Designing a minibinder against the phage tail tube protein GTA-gp10

The target was GTA-gp10, a phage tail tube protein from Sphingopyxis, or possibly one domain of it.

Target sequence: MTNATTPSVKIVDIGGTAHTLKFNFGMARLAEQELGVSLMSAFRENSAAMNTISAVWWAALQANHPMSREAADELIDAAGLEQVTTWLVEGLGQYFGGGKASPEGAPGNAPKTGQTHP

The starting binder had 81 residues: DKEYFVSLLFNFVTFFARYLASQNGKEVDFEEKEEGDKLILYVYVRTDDGEERYKVKIDDEDDVSEEAVKFLKIVIKLLRN

Computed backbone of the complex, before any changes:
């Protein structure tokens, strides 16, 4: 069956304020536009590591918290780079992997095999 | 396809690992290998005492997010010590 990507939302707390990260096709495309390269290429090259983390973080915020790259970077400072990286790994993992329970379906529920679902 | 997305996610984690290694005066390299229907990521950390090898299995049946976080935690522990 199709292993389609599944949009995900992750709510995180930074300094007592809730922020909503959204991981979907639009976020991924926005990050690639900002970086000028594919995400695969950006993640394989170490030369601009901080810029790549910053761009992906910024892109994940835009759907619910439009802000500048600089404002998003300030949130990284407040939350900590390791924490931000962990949140990004979790969200991208859910988006790209979708978990085994939803290989055929929309977010939240899907049959295991047989019918095709996004 | 799922293997592509899993690779993309772990490239992100290895990307962060290289940053951490550089901050701690270490070198790190990675090698991907398929064994059956599982993806295995080998991590090689070089220090003054030699090279250490660590093995992480990524199973199709496992939650990719959980496996990626486990891998990230292992990398942080290896590279910050």
């Amino acid at each position: 069956m199709t292993n389609a990507t599944t949009p995900s939302v992750k709510i995180v707390d930074i300094g007592g304020t809730a922020h909503t990260l959204k991981f979907n096709f639009g976020m991924a495309r926005l990050a690639e536009q900002e970086l000028g390269v594919s995400l695969m290429s950006a993640f394989r090259e170490n030369s601009a590591a901080m810029n790549t983390i910053s761009a992906v973080w910024w892109a994940a915020l835009q759907a619910n918290h439009p802000m500048s790259r600089e404002a998003a970077d300030e949130l990284i400072d407040a939350a900590g780079l390791e924490q931000v990286t962990t949140w990004l790994v979790e969200g991208l993992g859910q988006y790209f992997g979708g978990g085994k329970a939803s290989p055929e379906g929309a977010p939240g529920n899907a049959p295991k095999t047989g019918q095709t679902h996004p | 396809d799922k293997e592509y997305f899993v690779s993309l996610l772990f490239n992100f984690v290895t990307f962060f690992a290289r940053y951490l290694a550089s901050q701690n005066g270490k070198e790190v390299d990675f090698e991907e290998k398929e064994e059956g229907d599982k993806l295995i990521l080998y991590v090689y950390v070089r220090t003054d005492d030699g090279e250490e090898r660590y093995k992480v299995k990524i199973d199709d049946e496992d939650d990719v997010s959980e496996e990626a976080v486990k891998f990230l935690k292992i990398v942080i522990k290896l590279l910050r010590n």

The target site was mostly helical. One side ran from Leu39 to Ile53, including Phe43 and a loop around Asn46, and the other from Leu81 to Phe96, including Glu82, Thr85 and Val89. All structures and binding effects described here came from a prediction model, not from laboratory experiments. Each candidate was built from the best design so far, called the working design, and compared with it. The starting binder had no reliably modelled position on the target.

The first candidate combined Tyr4Lys, Leu20Arg, Ile76Gln and Arg80Trp, and it ranked worse. Three hydrophobic helix residues became polar or charged, and a charged loop residue became aromatic. Neither version docked convincingly, so contacts offered no explanation.

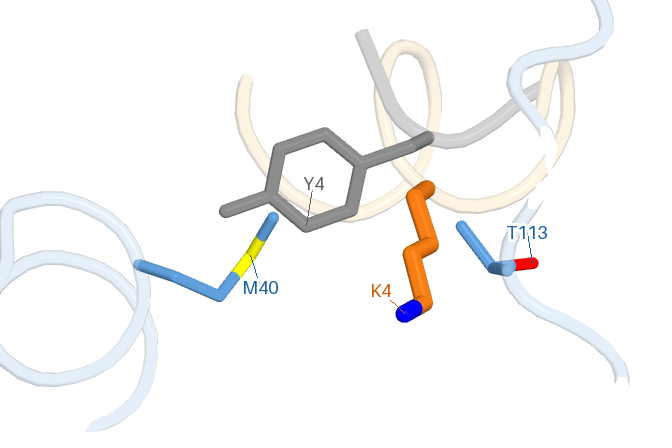
Tyr4Lys near target Met40 and Thr113, with the old side chain gray, the new one orange and target residues blue. Dashes in these pictures mark polar contacts in a single prediction; the text follows the consensus of the predictions, so the two can differ.

Phe12Leu with Arg80Asp left computed binding about the same. A smaller hydrophobe in the first helix and a charge reversal near the chain's end still produced no dependable pose, and the starting sequence was retained.

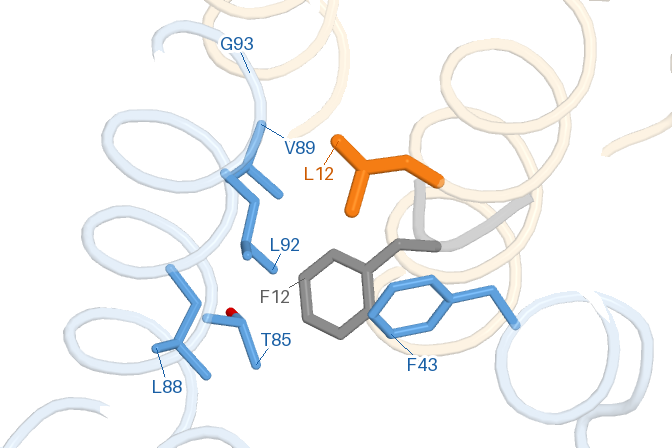
Phe12Leu with target Phe43, Val89 and Leu92.

With Lys2Arg, Phe5Ile, Leu8Phe and Phe12Leu together, the modelled interaction got stronger. The binder now had a defined position. Its Phe8 packed against target Leu39, Met40, Phe43 and Phe96, its Leu12 against Phe43, Val89 and Leu92, and its Ile5 against Gly97, while Arg2 made no consistent contact. Rearranging bulk along the first helix plausibly matched this hydrophobic surface better, although no single edit could be credited. All four entered the working design.

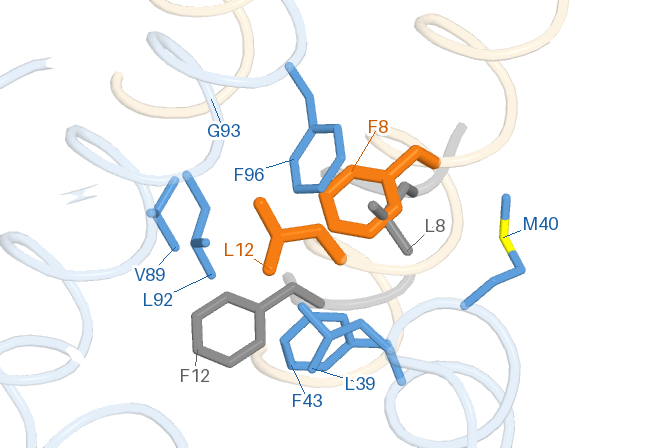
Phe12Leu and Leu8Phe with target Leu39, Met40, Phe43, Val89, Leu92 and Phe96.

Arg80Asn made little difference to the ranking and was not kept. The binder's arginine had formed a salt bridge with target Glu82, which the shorter, neutral asparagine only grazed. That charge pair apparently contributed little, as is common when water competes for both partners.

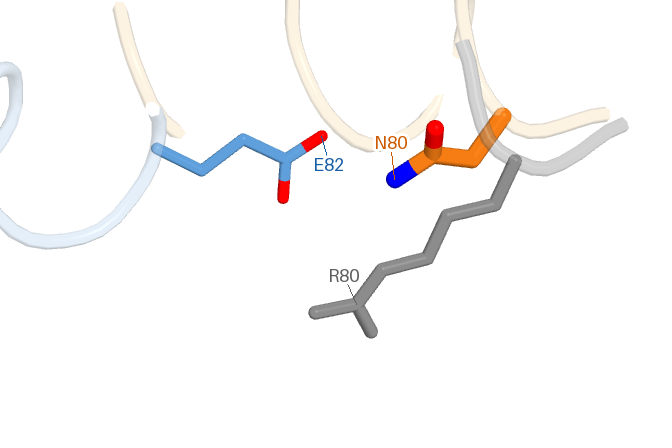
Arg80Asn beside target Glu82.

Computed binding also held level with Phe15Ser, in the first helix. The ring had packed against target Phe43, Ala49, Thr52 and Ile53, whereas serine hydrogen-bonded to the Phe43 backbone. The binder shifted, bringing its Phe8 and Leu9 onto target Leu92 while its Phe16 left Ile53 and Val89. Gains and losses may have cancelled, and the working design stood.

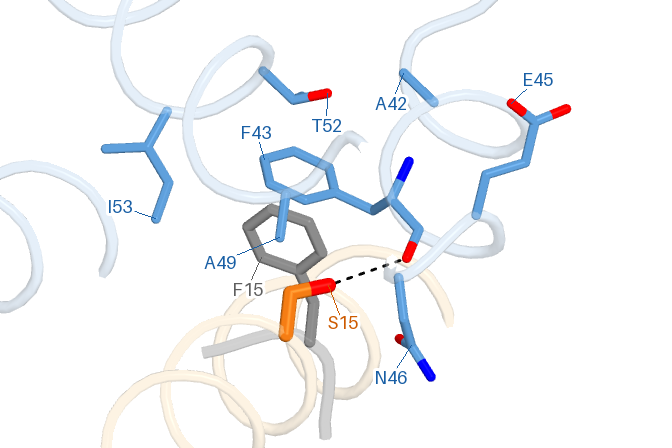
Phe15Ser with target Phe43, Ala49, Thr52 and Ile53.

The pair Phe16Asn and Leu72Val ranked far worse. Binder Phe16 had lain against target Phe43, Ile53, Thr85, Leu88 and Val89, and Leu72, on the second helix, against Thr85, Thr86 and Val89. With one made polar and the other shortened, no reliable pose remained. Lost hydrophobic packing was the likely cause, though the two effects could not be separated.

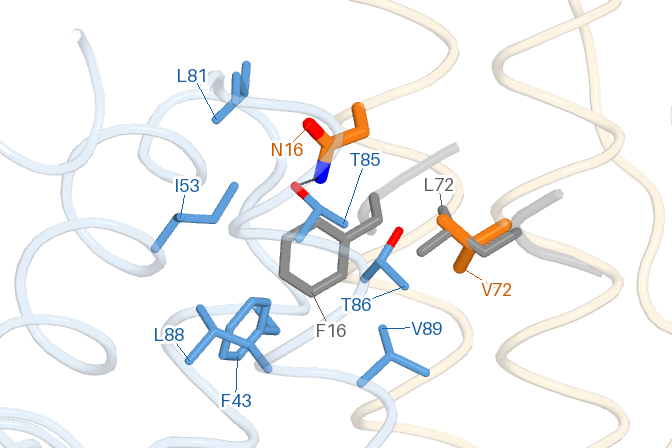
Phe16Asn and Leu72Val with target Phe43, Ile53, Thr85, Thr86 and Val89.

Asp1Phe, Leu12Trp, Arg18Ser and Asp62Gln were together predicted to diminish binding, and the pose became uncertain. Tryptophan may have been too large for the space Leu12 filled among target Phe43, Val89 and Leu92. However, the candidate also replaced Arg18, which touched target Asn46, and Asp62, which touched target Lys100. Only Asp1 had lacked a steady contact.

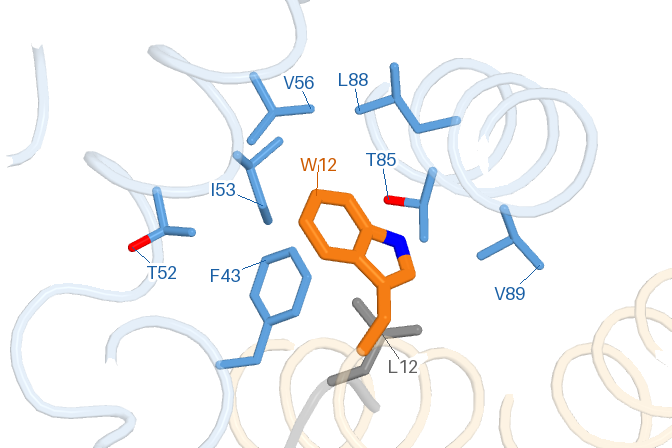
Leu12Trp with target Phe43, Ile53, Leu88 and Val89.

Computed binding went down with Phe15His. Histidine hydrogen-bonded to the backbone of target Ala42, Phe43 and Glu45, but no longer packed against Thr52 or Ile53. The binder shifted much as it had with serine, again drawing its Phe16 off target Ile53 and Val89. The added hydrogen bonds perhaps failed to repay the cost of taking a polar ring out of water.

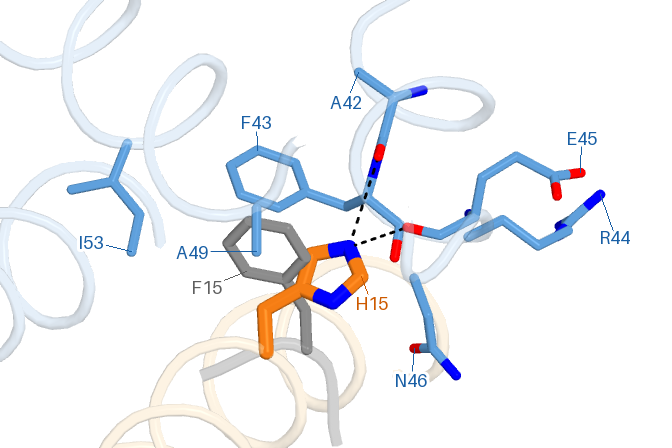
Phe15His with target Ala42, Phe43, Glu45, Asn46 and Ala49.

When Leu12His was combined with Phe15Tyr, the modelled interaction got much weaker and the binder had no trustworthy placement. Both original side chains had packed against target Phe43. Adding polar groups on either side of that ring probably disrupted a hydrophobic cluster, but neither edit was tested alone.

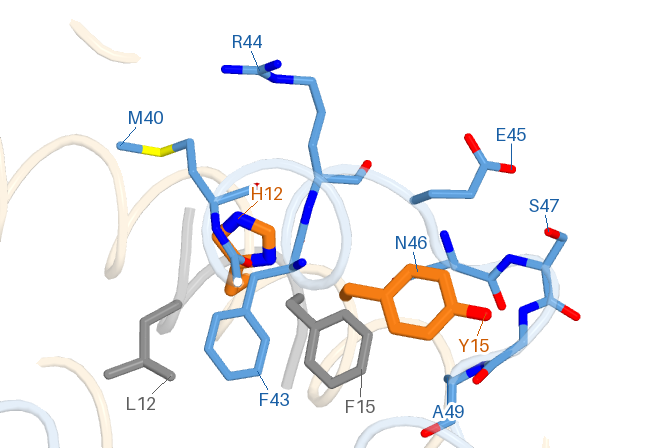
Phe15Tyr and Leu12His, laid onto the earlier design's pose, near target Met40, Phe43 and Ala49.

A candidate carrying Phe15Val, Leu20Asn, Asp62Asn and Arg80Pro ranked worse, again without a dependable pose. The replaced residues had contacted the target's Phe43 patch, Leu81, Lys100 and Glu82, respectively. Since serine at 15 and asparagine at 80 had been tolerated, losing the ring or the salt bridge was not by itself a sufficient explanation.

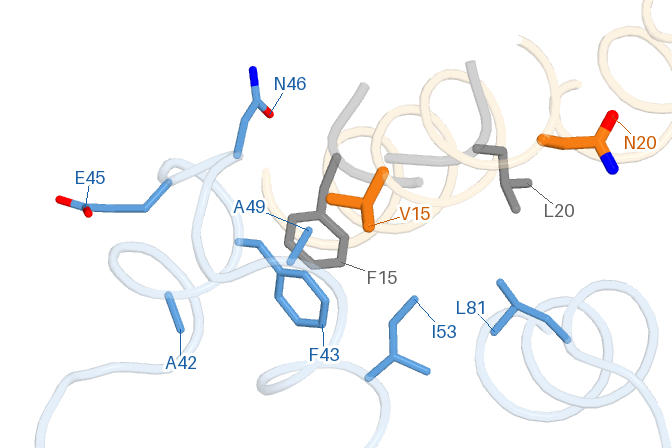
Phe15Val and Leu20Asn with target Phe43, Ala49, Ile53 and Leu81.

Arg18Leu alone was predicted to diminish binding. This first-helix arginine had rested against target Asn46, and with leucine the model could not place the binder confidently. A long side chain with a polar tip probably suited that loop better than a purely hydrophobic one.

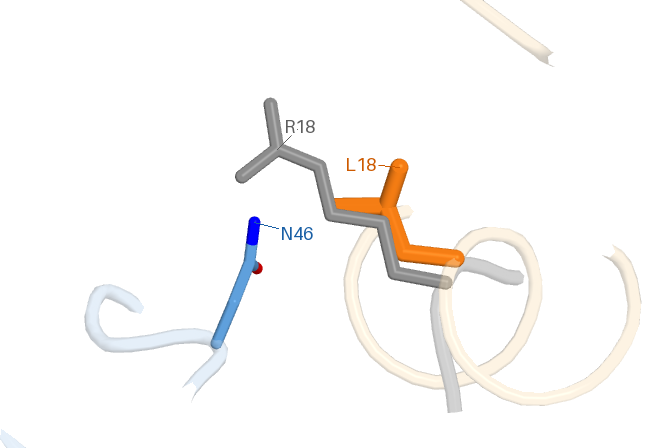
Arg18Leu beside target Asn46.

Phe16Lys sent computed binding sharply down, and the pose was lost. In the working design's arrangement, lysine would have put a charge among target Phe43, Ile53, Leu88 and Val89, with no acidic partner among the ring's former contacts. This single edit supported the inference that position 16 needed a hydrophobic side chain.

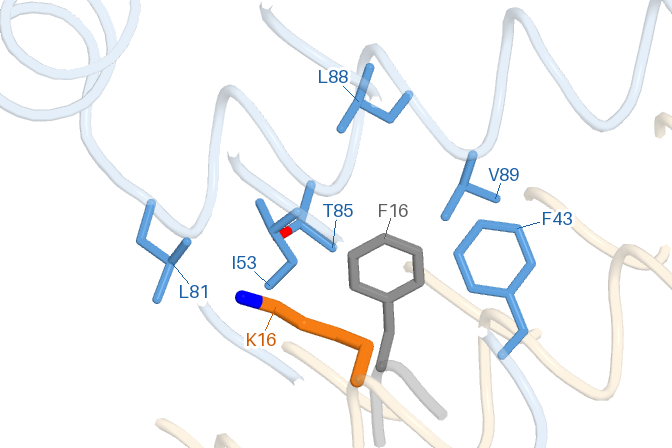
Phe16Lys, laid onto the earlier design's pose, with target Phe43, Ile53, Leu88 and Val89.

Asn11Asp, Tyr19Leu, Val64Glu and Ser65Gly together ranked about the same and were set aside. Binder Asp11 traded a contact with target Met40 for packing on Phe43 and a salt bridge with Arg44. Leu19 kept the tyrosine's contacts with target Met50, Ile53 and Leu81 but lost Ala49, while Glu64 and Gly65 only brushed the target. The binder gained contacts through Leu20 and Gln23 and lost others through Leu12 and Arg18, so the new salt bridge came with no net benefit.

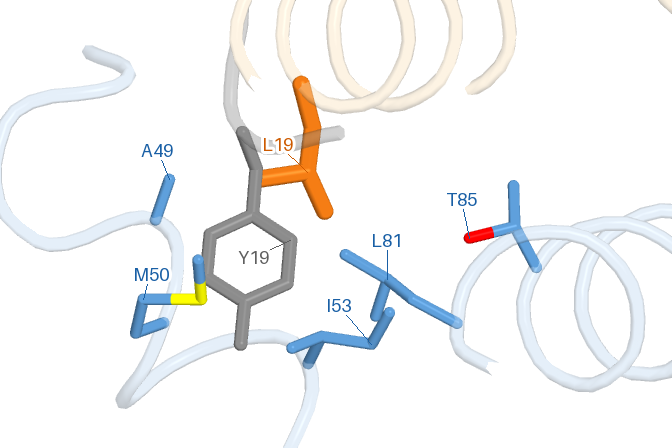
Tyr19Leu with target Ala49, Met50, Ile53 and Leu81.

The modelled interaction got weaker with Arg18Gln and Ile76Tyr. Glutamine hydrogen-bonded to target Asn46, but tyrosine scarcely reached target Glu82, against which the second-helix isoleucine had packed. The binder shifted and its Arg80 salt bridge broke. Poorer fit around Glu82 was one possible cause, and the loss of Arg18 another.

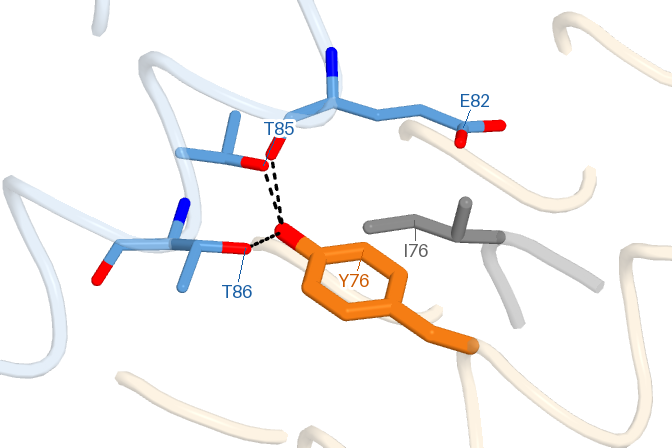
Ile76Tyr with target Glu82, Thr85 and Thr86.

Tyr19Leu with Asp62Lys left computed binding essentially unchanged, and neither was adopted. Leucine again covered target Met50, Ile53 and Leu81, and binder Leu20 and Gln23 again reached target Thr85 and Leu81. Lys62 lost the aspartate's contact with target Lys100, suggesting that this loop contact was dispensable.

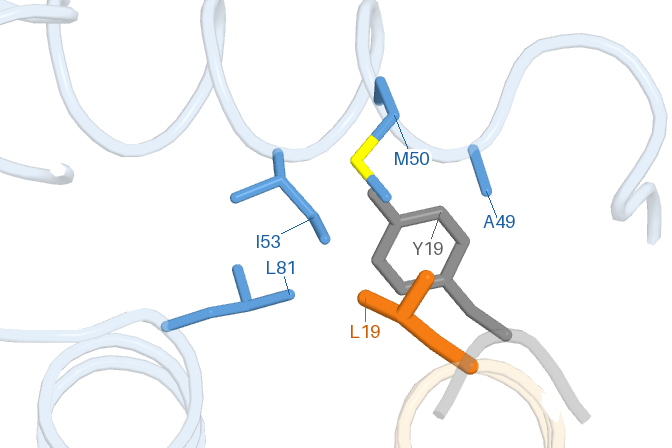
Tyr19Leu with target Ala49, Met50, Ile53 and Leu81.

Phe15Met was predicted to boost binding greatly. Methionine kept the ring's contacts with target Phe43, Ala49, Thr52 and Ile53 and added Asn46. The binder shifted, placing its Phe8 and Leu9 on target Leu92, while its Leu12 left Leu92, Phe16 left Val89 and Tyr19 left Ile53. Serine and histidine had caused similar rearrangements without benefit, so the shift alone was not the explanation. More likely, flexible methionine allowed it while still filling the hydrophobic patch. The edit joined the working design.

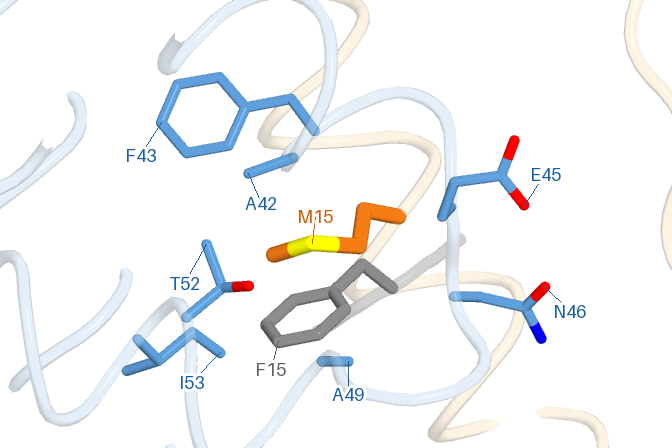
Phe15Met with target Phe43, Asn46, Ala49, Thr52 and Ile53.

Leu39Ile, in the binder's second strand, had no appreciable effect on the ranking and was dropped. Neither side chain consistently touched the target, so a neutral result for this conservative swap was unsurprising.

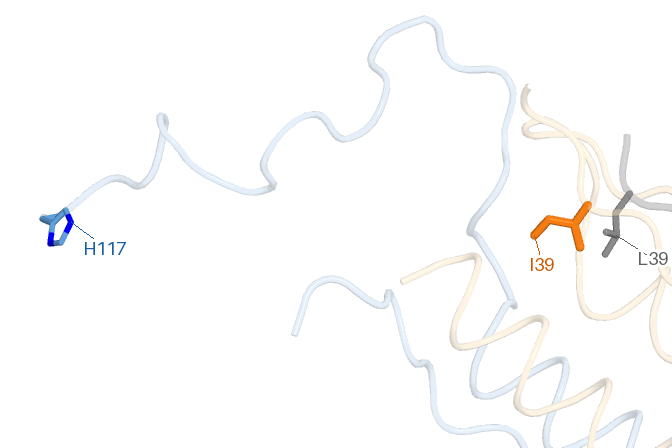
Binder edit Leu39Ile, with target His117.

Computed binding went up with Tyr19Leu and Glu67Leu. In the shifted pose, binder Tyr19 had touched only target Met50, whereas leucine reached Ala49 as well, although binder Phe16 lost its contact with target Ile53. Position 67 made no steady contact before or after. Leu19 had appeared in two neutral candidates, so either it fitted better alongside Met15 or Leu67 helped indirectly, perhaps by stabilizing the second helix. Both edits were carried forward.

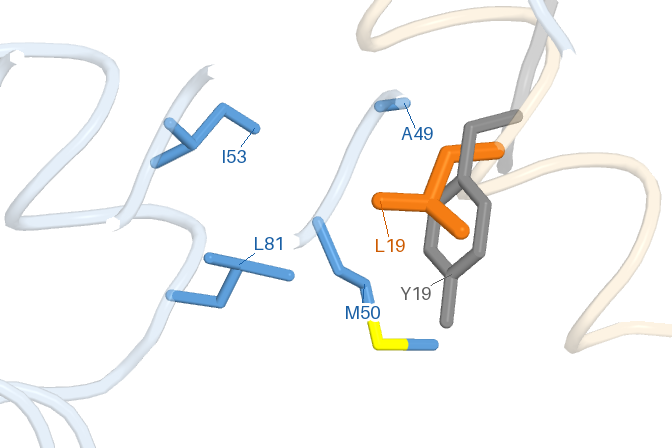
Tyr19Leu with target Ala49, Met50, Ile53 and Leu81.

Leu72Gln ranked far worse. Glutamine still touched target Thr86 and Val89, and it replaced leucine's packing on Thr85 with a hydrogen bond. That bond apparently could not compensate for putting a polar amide on a surface that the leucine had covered with hydrocarbon.

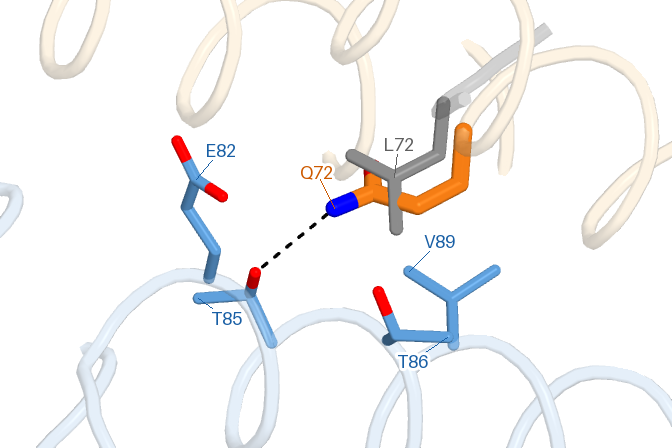
Leu72Gln with target Thr85, Thr86 and Val89.

The best design overall therefore carried Lys2Arg, Phe5Ile, Leu8Phe, Phe12Leu, Phe15Met, Tyr19Leu and Glu67Leu. It ranked far better than the start and had a confidently predicted interface.

Final sequence: DREYIVSFLFNLVTMFARLLASQNGKEVDFEEKEEGDKLILYVYVRTDDGEERYKVKIDDEDDVSELAVKFLKIVIKLLRN

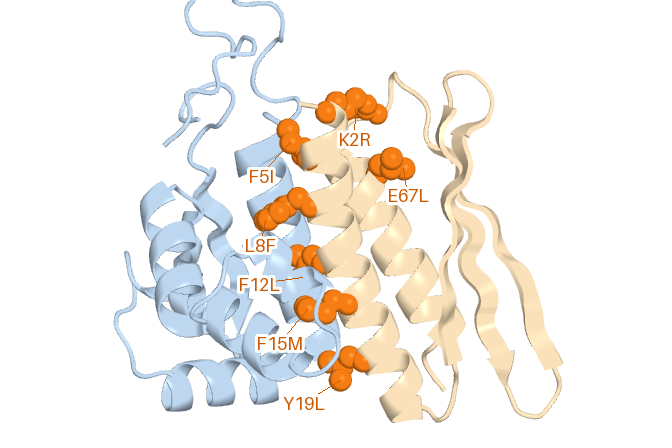
The whole final complex, with the target pale blue, the binder pale orange and side chains that differ from the start as orange spheres.

For this target, the predictions favored a hydrophobic stripe along the binder's first helix. Phe8 covered target Leu39, Met40, Phe43, Leu92 and Phe96, flanked by Tyr4, Ile5 and Leu9, and the medium-sized Leu12 lay against target Phe43 and Val89. Position 15 did best with flexible methionine against target Phe43, Ala49, Thr52 and Ile53. Position 16 was best left as phenylalanine, finally beside target Leu81, Glu82 and Thr85, and leucine at 19 fitted against Ala49 and Met50. On the second helix, the predictions favored leucine at 72 over target Thr85, Thr86 and Val89. At the polar edge, arginine at 18 was worth keeping beside target Asn46, whereas the Arg80 salt bridge appeared optional.

The clearest things to avoid were lysine at 16, glutamine at 72, histidine at 15 and leucine at 18, with bulky or polar residues at 12 also suspect. Candidates that added hydrogen bonds or a salt bridge never ranked better, and the model preferred well-fitted hydrophobic packing.